Mutations in a nanobody directed at a DUF2314 protein

The target was a DUF2314 domain-containing protein from Hymenobacter: MPARLVGTELAAIVHDVDATLAQPIRQARQKLSSVKKRYAAGLPAGQTLYLTTRIFDSDGQFEQVFVRVSSWQDKIVTGTLANKLEAVHEYQPNQSITFPEQAVLDWTITAADGQEEGNYVGKFIDRLQSKGKE

The starting nanobody, numbered sequentially like the target, was: EVQLVESGGGVVQPGRSLRLSCAASGFLFSLFSMHWVRQAPGKGLEWIGNISYGGYTNYNPSLKSLVTISRDDSTNTLYLQMNSLRAEDTAIYYCARYNQYHPSSIGLLDSWGKGTLVTVSS

Structure prediction before any mutation:
């Protein structure tokens, strides 16, 4: 039975993930104000805005999640968790959560056909797969 | 190219234990949650469990006492330990990678191995 990680070990893992993803997160954040304006103006039918953030439980376990945005006002985001959660069990699937705009790591606008705009983290990881072939 | 290759399957007697491996390549294994799923002959897929990139595990409640999932990020290998095997554990066992980074296909296992057959038979 694998042991749960404790706070210091989890902090190190979070730090390593942040360091690996720093570039795409910076790129995503640079465009966030324009994405907010587009959302406020109303997305075309069939498009959905997801924002990427990180949630934590009381033991410090964490999960990077997508939130399907339902409102974004006064630097506060509200939306529903889109992930099936695997580590942070204090949240329920499809739970509504509210978080500050400052906590956003990435954004994705999906079209009805599954095409993705944004998603700098996902595209960065895809590029690493190409470089890490074999 | 993402590749997942399961191994360790074979014929085992009831009551015995077996450890399956999944060798991963073509992606940053340490950044992904990984899952084990099985399919018995003529049946649908049955989720066994997962292990997150932080090491947290979740199991199908009906299998929880019989299985253990682990990973070794230094060798890009996922493991499934199965104990007290029964005839109903006969199945093709697949490892799969969880979609964590693309909301357009969220909740899907986006890459699968070809599977390894476990037959539990006297």
């Amino acid at each position: 039975m694998p042991a749960r990680l404790v706070g210091t070990e989890l902090a190190a893992i979070v730090h390593d993930v942040d360091a690996t993803l720093a570039q795409p997160i910076r790129q995503a954040r640079q465009k966030l104000s324009s994405v907010k304006k587009r959302y406020a103006a109303g997305l075309p039918a069939g498009q959905t805005l997801y924002l990427t953030t990180r949630i934590f439980d009381s033991d410090g376990q964490f999960e990077q999640v997508f939130v399907r945005v339902s409102s974004w006002q006064d630097k506060i985001v509200t939306g529903t968790l889109a992930n099936k959660l695997e580590a942070v069990h204090e949240y329920q699937p499809n739970q509504s959560i509210t978080f500050p705009e400052q906590a956003v790591l990435d954004w994705t606008i999906t079209a009805a056909d599954g095409q993705e705009e944004g998603n700098y983290v996902g595209k960065f990881i895809d590029r690493l797969q190409s470089k890490g072939k074999e | 190219e993402v590749q997942l290759v399961e191994s360790g399957g074979g014929v085992v007697q009831p009551g015995r234990s077996l450890r399956l491996s999944c060798a991963a390549s073509g992606f940053l294994f340490s950044l992904f949650s990984m899952h084990w799923v099985r399919q018995a002959p003529g049946k649908g897929l049955e989720w066994i469990g997962n292990i997150s990139y932080g090491g947290y595990t979740n199991y199908n409640p009906s299998l929880k006492s019989l299985v253990t999932i682990s990973r070794d990020d230094s060798t890009n290998t996922l493991y499934l330990q199965m104990n007290s095997l029964r005839a109903e554990d006969t199945a093709i066992y697949y490892c799969a990678r969880y979609n964590q980074y693309h909301p357009s296909s969220i909740g899907l296992l986006d890459s699968w191995g070809k599977g390894t057959l476990v037959t539990v038979s006297s």

All structures and binding effects were computed rather than measured.

The first candidate carried His102Ser in CDR3, and the predicted change in binding was a decrease. The histidine had hydrogen-bonded to target Glu116, Asn119 and Asp126 while resting against Glu116 and Gly122. Serine was probably too small to span these partners, although the candidate could not be placed reliably on the target. The starting design remained the parent sequence.

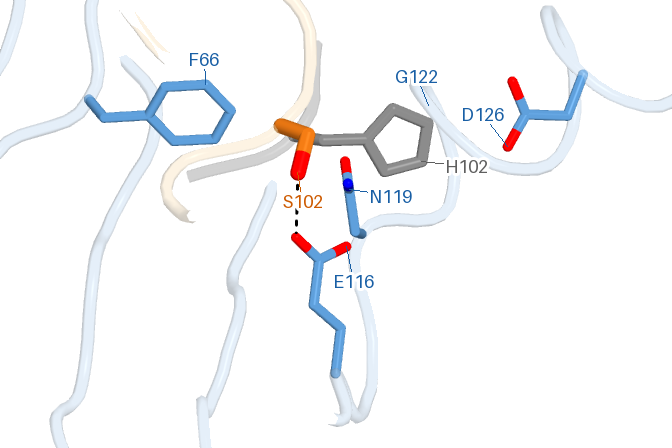
His102Ser, with the old side chain in gray, the new one in orange, and target Phe66, Glu116, Asn119, Gly122 and Asp126 in blue. Here and below, any dashes link polar atoms that lie close in one sampled model; the description keeps to bonds found in a majority of the models.

With Tyr59Met in CDR2, the nanobody was predicted to bind much as before. Neither side chain made lasting contact with the target, which may explain the tolerance. The mutation was not kept.

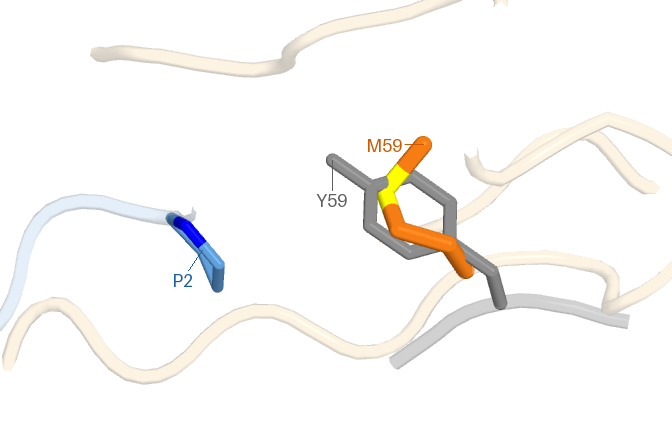
Tyr59Met, shown with target Pro2.

Where Ile106Phe was made in CDR3, predicted affinity was roughly preserved. Isoleucine had lain against target Phe66, Ala82 and Asn83, and phenylalanine retained Phe66 and Ala82. This patch seemed to accept either hydrophobic side chain without rewarding the larger one, so isoleucine stayed.

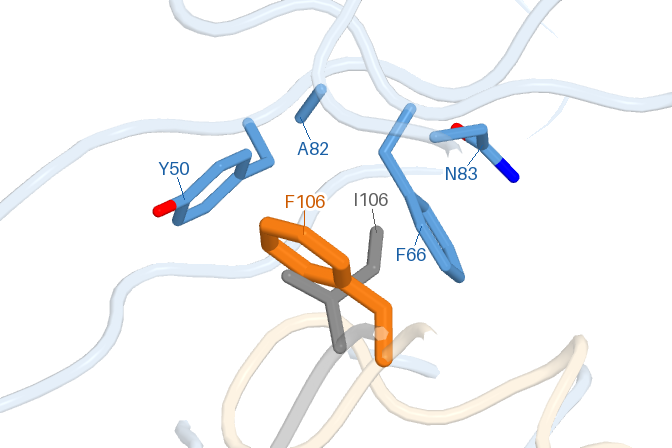
Ile106Phe, shown with target Tyr50, Phe66, Ala82 and Asn83.

Following His102Phe, the complex was predicted to be less stable, and the mutation was dropped. No dependable binding geometry emerged. Phenylalanine supplied a ring but lacked the nitrogens that histidine could offer target Glu116, Asn119 and Asp126, suggesting that ring shape alone was insufficient at this polar site.

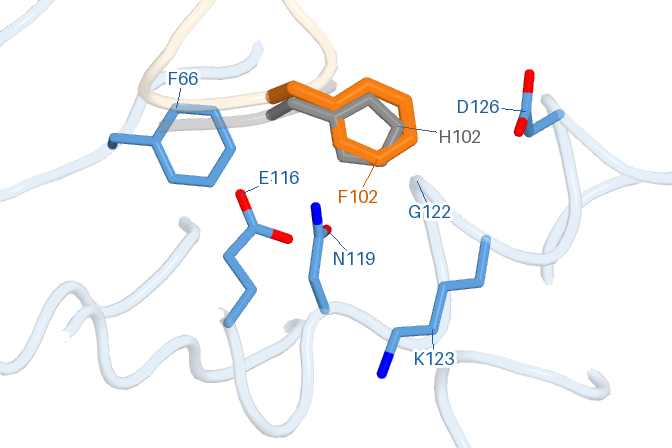
His102Phe, with target residues including Glu116, Asn119, Lys123 and Asp126.

Phe27Leu in the binder's CDR1 left predicted binding about as it was. Phenylalanine had leaned on target Gln129, which leucine only grazed. Binder Arg97 lost its hydrogen bond to Gln129 and some CDR3 packing disappeared, while binder Phe32 and Pro103 gained contact with target Gln129 and Thr110, respectively. These shifts may have offset each other. The parent sequence was retained.

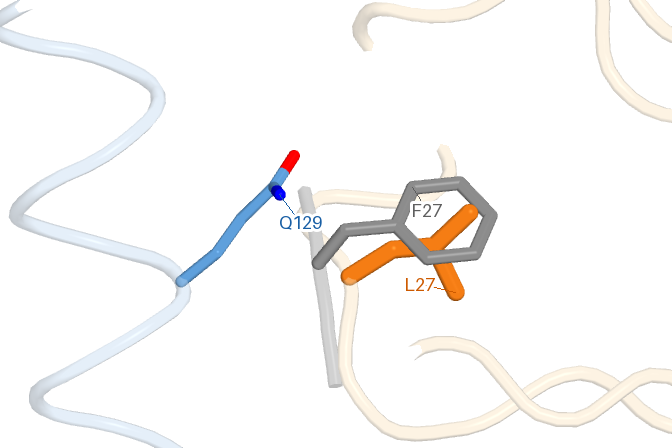
Phe27Leu, shown with target Gln129.

For Asn58Ser in CDR2, computed affinity showed no clear departure from the parent sequence. Asparagine had hydrogen-bonded to target His89 and the backbone of Glu86, and the shorter serine kept only the His89 bond. Binder Ser33 gained packing against Glu86, while binder Tyr56 lost touch with His89. The backbone bond appeared dispensable here, but the mutation was not adopted.

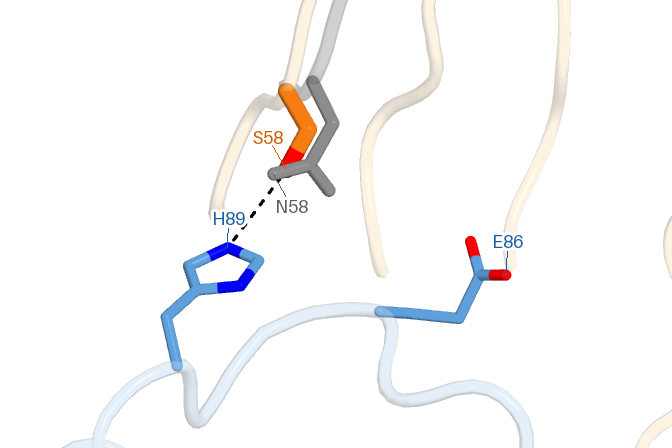
Asn58Ser, shown with target Glu86 and His89.

The predicted change in binding for His102Asn was a large decrease, and histidine stayed. Asparagine can mimic some of histidine's hydrogen bonding, but polarity alone apparently could not replace the ring among target Glu116, Asn119 and Asp126. The modelled arrangement was too uncertain to show why this loss was so severe.

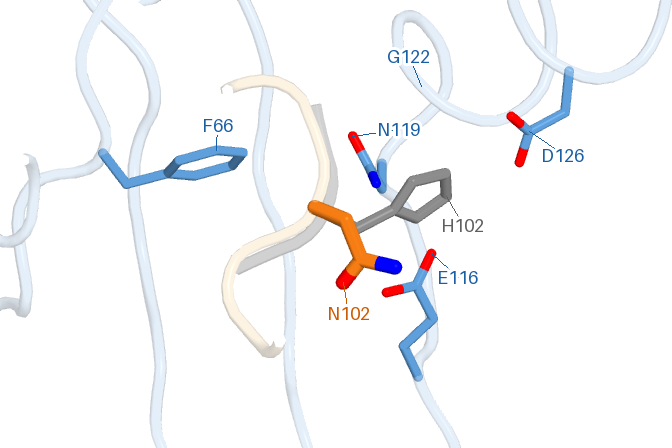
His102Asn, shown with target Phe66, Glu116, Asn119, Gly122 and Asp126.

With Tyr56Gly in CDR2, the nanobody was predicted to bind more readily. Tyrosine had rested against target Arg4, Ala87 and His89, whereas glycine made a backbone hydrogen bond to target Gln61. Nearby, binder Asn50 gained a hydrogen bond to the backbone of target Glu86, binder Ser52 met Ala87, and binder Ser33 exchanged its hydrogen bond to Glu86 for packing. Binder Ser104 lost contact with target Gly114 and a backbone bond to Glu116. Removing the ring may have let CDR2 settle closer to the target. This candidate became the parent sequence.

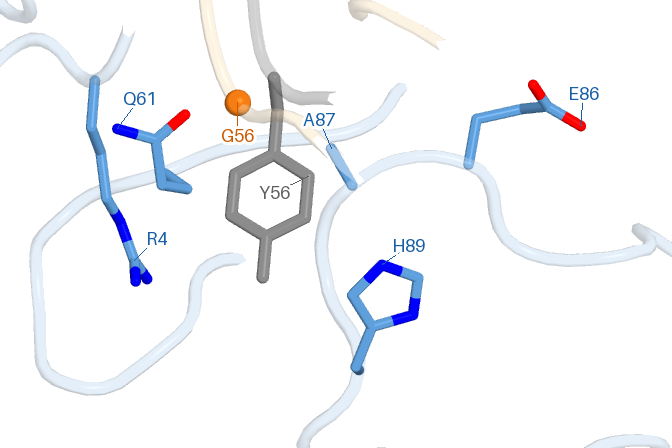
Tyr56Gly, shown with target Arg4, Gln61, Glu86, Ala87 and His89.

Where Tyr101His was made in CDR3, modelled affinity held about level. Histidine kept the backbone hydrogen bond to target Asn119 and the contact with Ile125, but not that with Val121. Binder Ser52 also lost touch with target Ala87, and binder Arg97 lost its bond to target Gln129. A smaller ring seemed adequate, though tyrosine was retained.

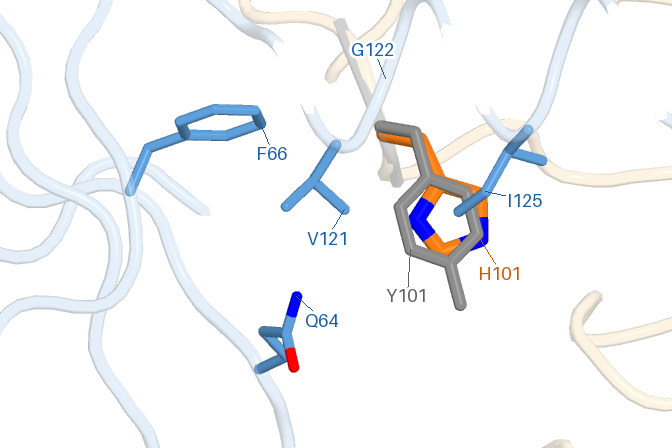
Tyr101His, shown with target Gln64, Phe66, Val121, Gly122 and Ile125.

Following Gln100Gly in CDR3, the complex was predicted to be more stable. Glutamine had only brushed target Gln64, Phe66 and Asn83, and glycine stayed in marginal contact with Phe66 and Asn83. Binder Ser33 regained its hydrogen bond to target Glu86. Glycine may have relieved crowding or allowed a backbone shape that is difficult for other residues. The mutation joined Tyr56Gly in the parent sequence.

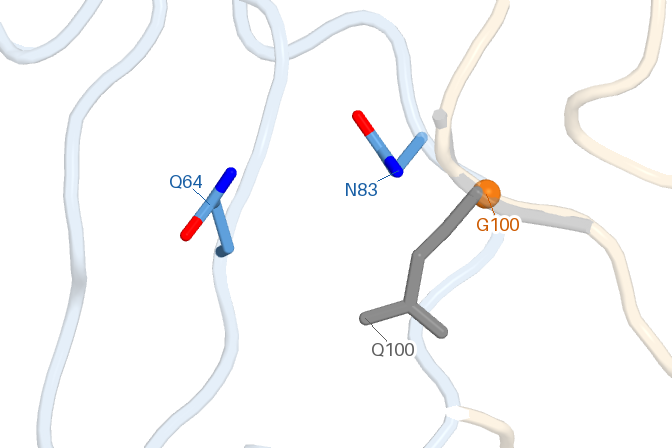
Gln100Gly, shown with target Gln64 and Asn83.

Tyr98Phe in the binder's CDR3 weakened predicted binding and was set aside. Both rings lay against target Glu86, but only tyrosine hydrogen-bonded to the backbone of target Lys84. Because these residues differ by just a hydroxyl, the comparison pointed to that bond as a useful contact.

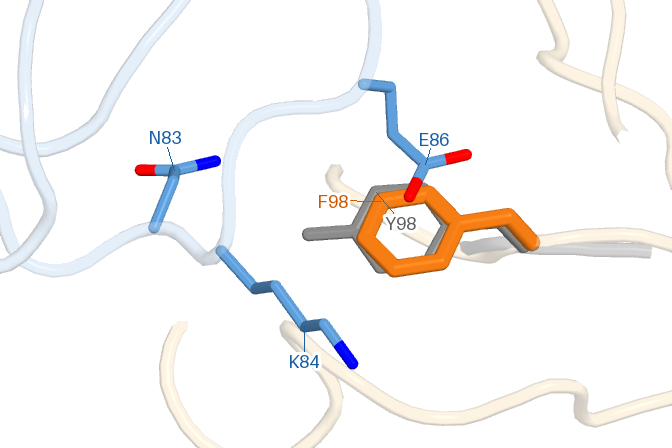
Tyr98Phe, shown with target Asn83, Lys84 and Glu86.

For Tyr53Ile in CDR2, computed affinity improved over the parent sequence. Tyrosine had contacted target Phe62 and hydrogen-bonded to the backbone of target Gln64, while isoleucine kept only the Phe62 contact. A compact hydrophobic side chain may have fitted that ring better, and a hydrogen bond can be worth little when water offers a similar one. The mutation was carried forward.

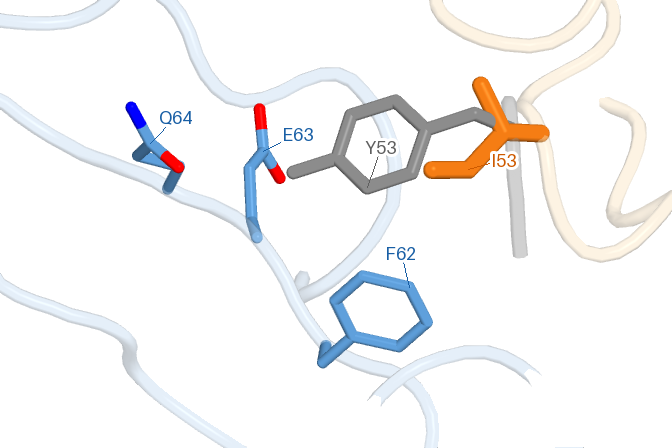
Tyr53Ile, shown with target Phe62, Glu63 and Gln64.

The predicted change in binding for Pro103His in CDR3 was a steep decrease. Proline had nestled among target Tyr50, Phe66, Thr108 and Thr110, and the histidine candidate gave no trustworthy placement. The larger, polar ring probably fitted this recess poorly, and the loop may also have needed proline's rigidity. Proline stayed.

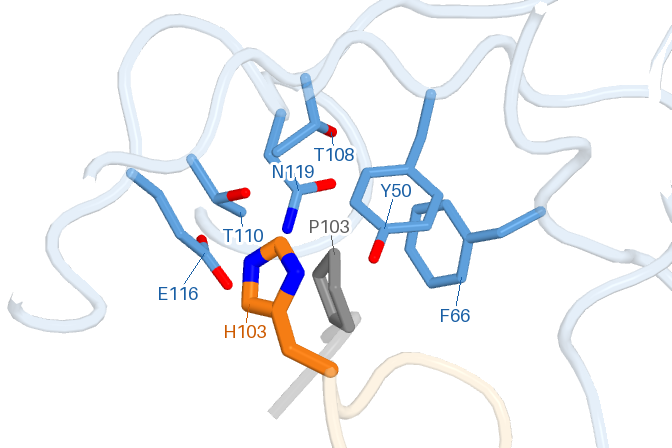
Pro103His laid onto the parent sequence's pose, with target Tyr50, Phe66, Thr108, Thr110, Glu116 and Asn119.

With Thr57Ala in CDR2, the nanobody was expected to bind about as readily as before. Neither residue engaged the target consistently, so trimming this side chain probably cost the interface little. The parent sequence was unchanged.

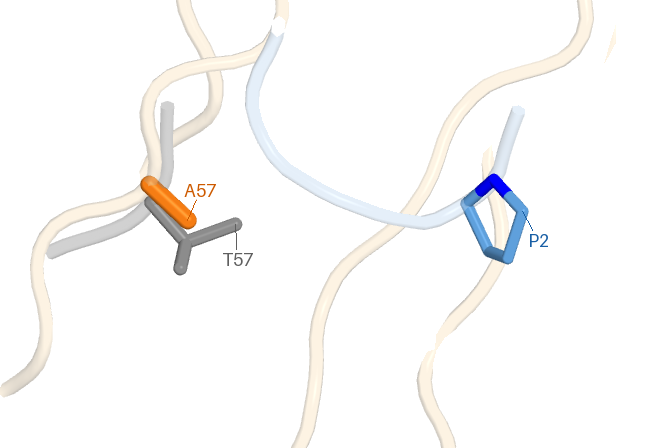
Thr57Ala, shown with target Pro2.

Where Gly100Met was made, predicted affinity fell. Glycine had lightly touched target Gln64, Phe66 and Asn83, whereas methionine skimmed only Phe66. Binder Ser33 and Ser52 lost their packing against target Glu86 and Ala87, and binder Asn50 lost its bond to the Glu86 backbone. Like glutamine, methionine seemed to add little contact while disturbing the fit elsewhere. Glycine was kept.

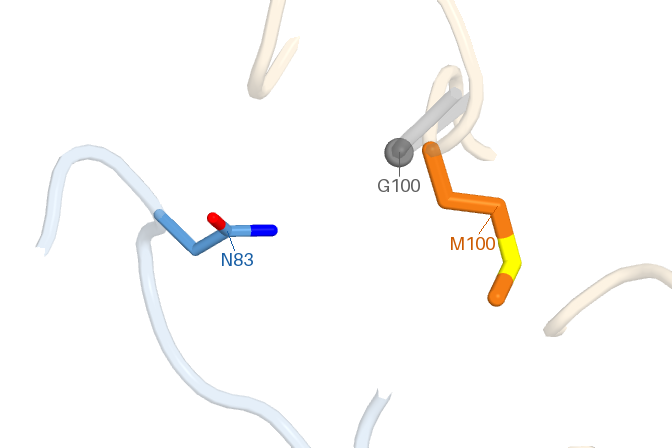
Gly100Met, shown with target Asn83.

Following Tyr101Ser, the complex was predicted to be far less stable, and the mutation was discarded. The backbone hydrogen bond to target Asn119 survived, but tyrosine's packing against target Gln64 and Ile125 vanished. Since histidine had been tolerated earlier, this position appeared to need a ring, or at least enough bulk to reach Ile125.

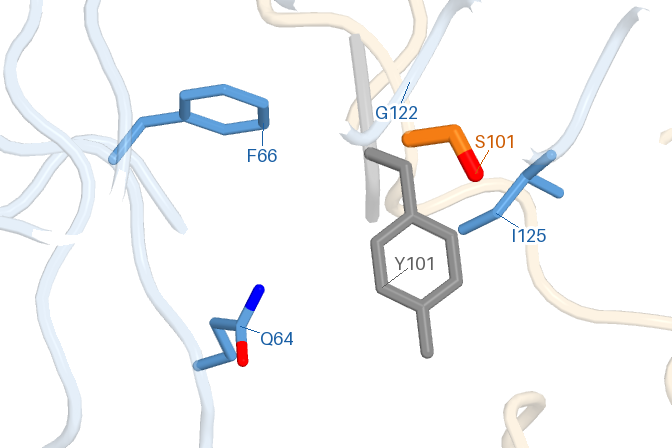
Tyr101Ser, shown with target Gln64, Phe66, Gly122 and Ile125.

Tyr98Lys in the binder weakened modelled binding. Lysine preserved the hydrogen bond to the backbone of target Lys84 and the packing against Glu86, and added a salt bridge to Glu86. Binder Ser104 also gained a hydrogen bond to target Glu116. However, the same contacts of binder Ser33, Asn50 and Ser52 were lost as with Gly100Met. The salt bridge may not have repaid those losses and the cost of confining a flexible, charged side chain. Tyrosine stayed.

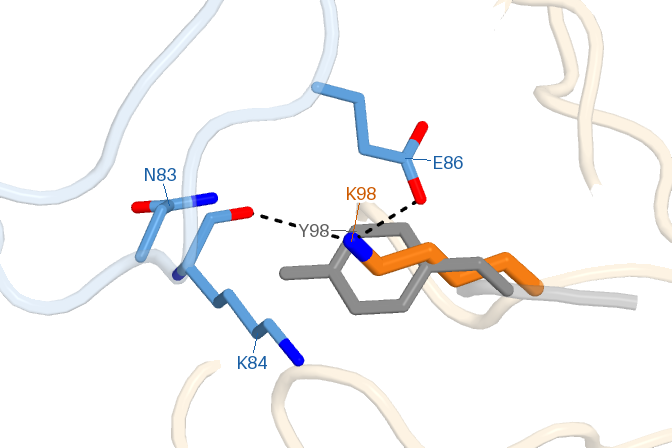
Tyr98Lys, shown with target Asn83, Lys84 and Glu86.

The best design overall was Tyr53Ile + Tyr56Gly + Gln100Gly, which was predicted to bind far better than the starting nanobody. Its sequence was: EVQLVESGGGVVQPGRSLRLSCAASGFLFSLFSMHWVRQAPGKGLEWIGNISIGGGTNYNPSLKSLVTISRDDSTNTLYLQMNSLRAEDTAIYYCARYNGYHPSSIGLLDSWGKGTLVTVSS

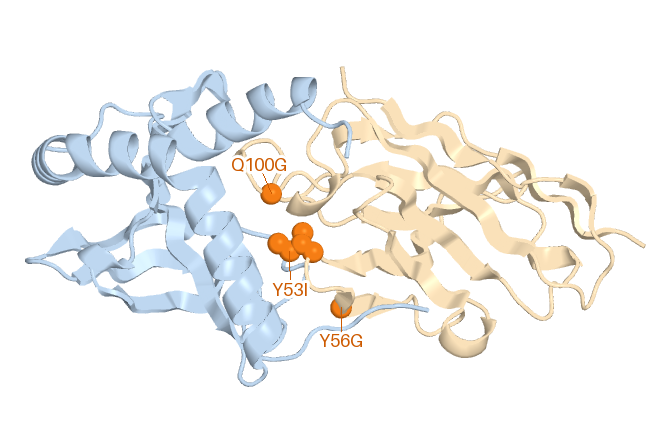
The whole final complex, with the target in pale blue, the binder in pale orange, and Tyr53Ile + Tyr56Gly + Gln100Gly marked by orange spheres.

Against this target, the predictions favored an interface anchored by CDR3. They called for histidine at binder position 102 to meet target Glu116, Asn119 and Asp126, and proline at 103 to sit against target Tyr50, Phe66, Thr108 and Thr110. Binder position 101 did best with a ring reaching target Ile125, and position 98 with tyrosine, which combined a ring against target Glu86 with a hydroxyl for the Lys84 backbone. Binder Ser33, His35, Asn50 and Asn58 surrounded Glu86 with hydrogen bonds in the final model, although only Asn58 was varied.

Around these anchors, the predictions favored less bulk: glycine at binder positions 56 and 100, and isoleucine at 53 against target Phe62. The substitutions tried at binder positions 27, 57, 58, 59 and 106 made little difference. The changes to avoid in the binder, by these predictions, were replacing His102 or Pro103, shrinking Tyr101 to serine, putting a long side chain at 100, and exchanging Tyr98 for phenylalanine or lysine.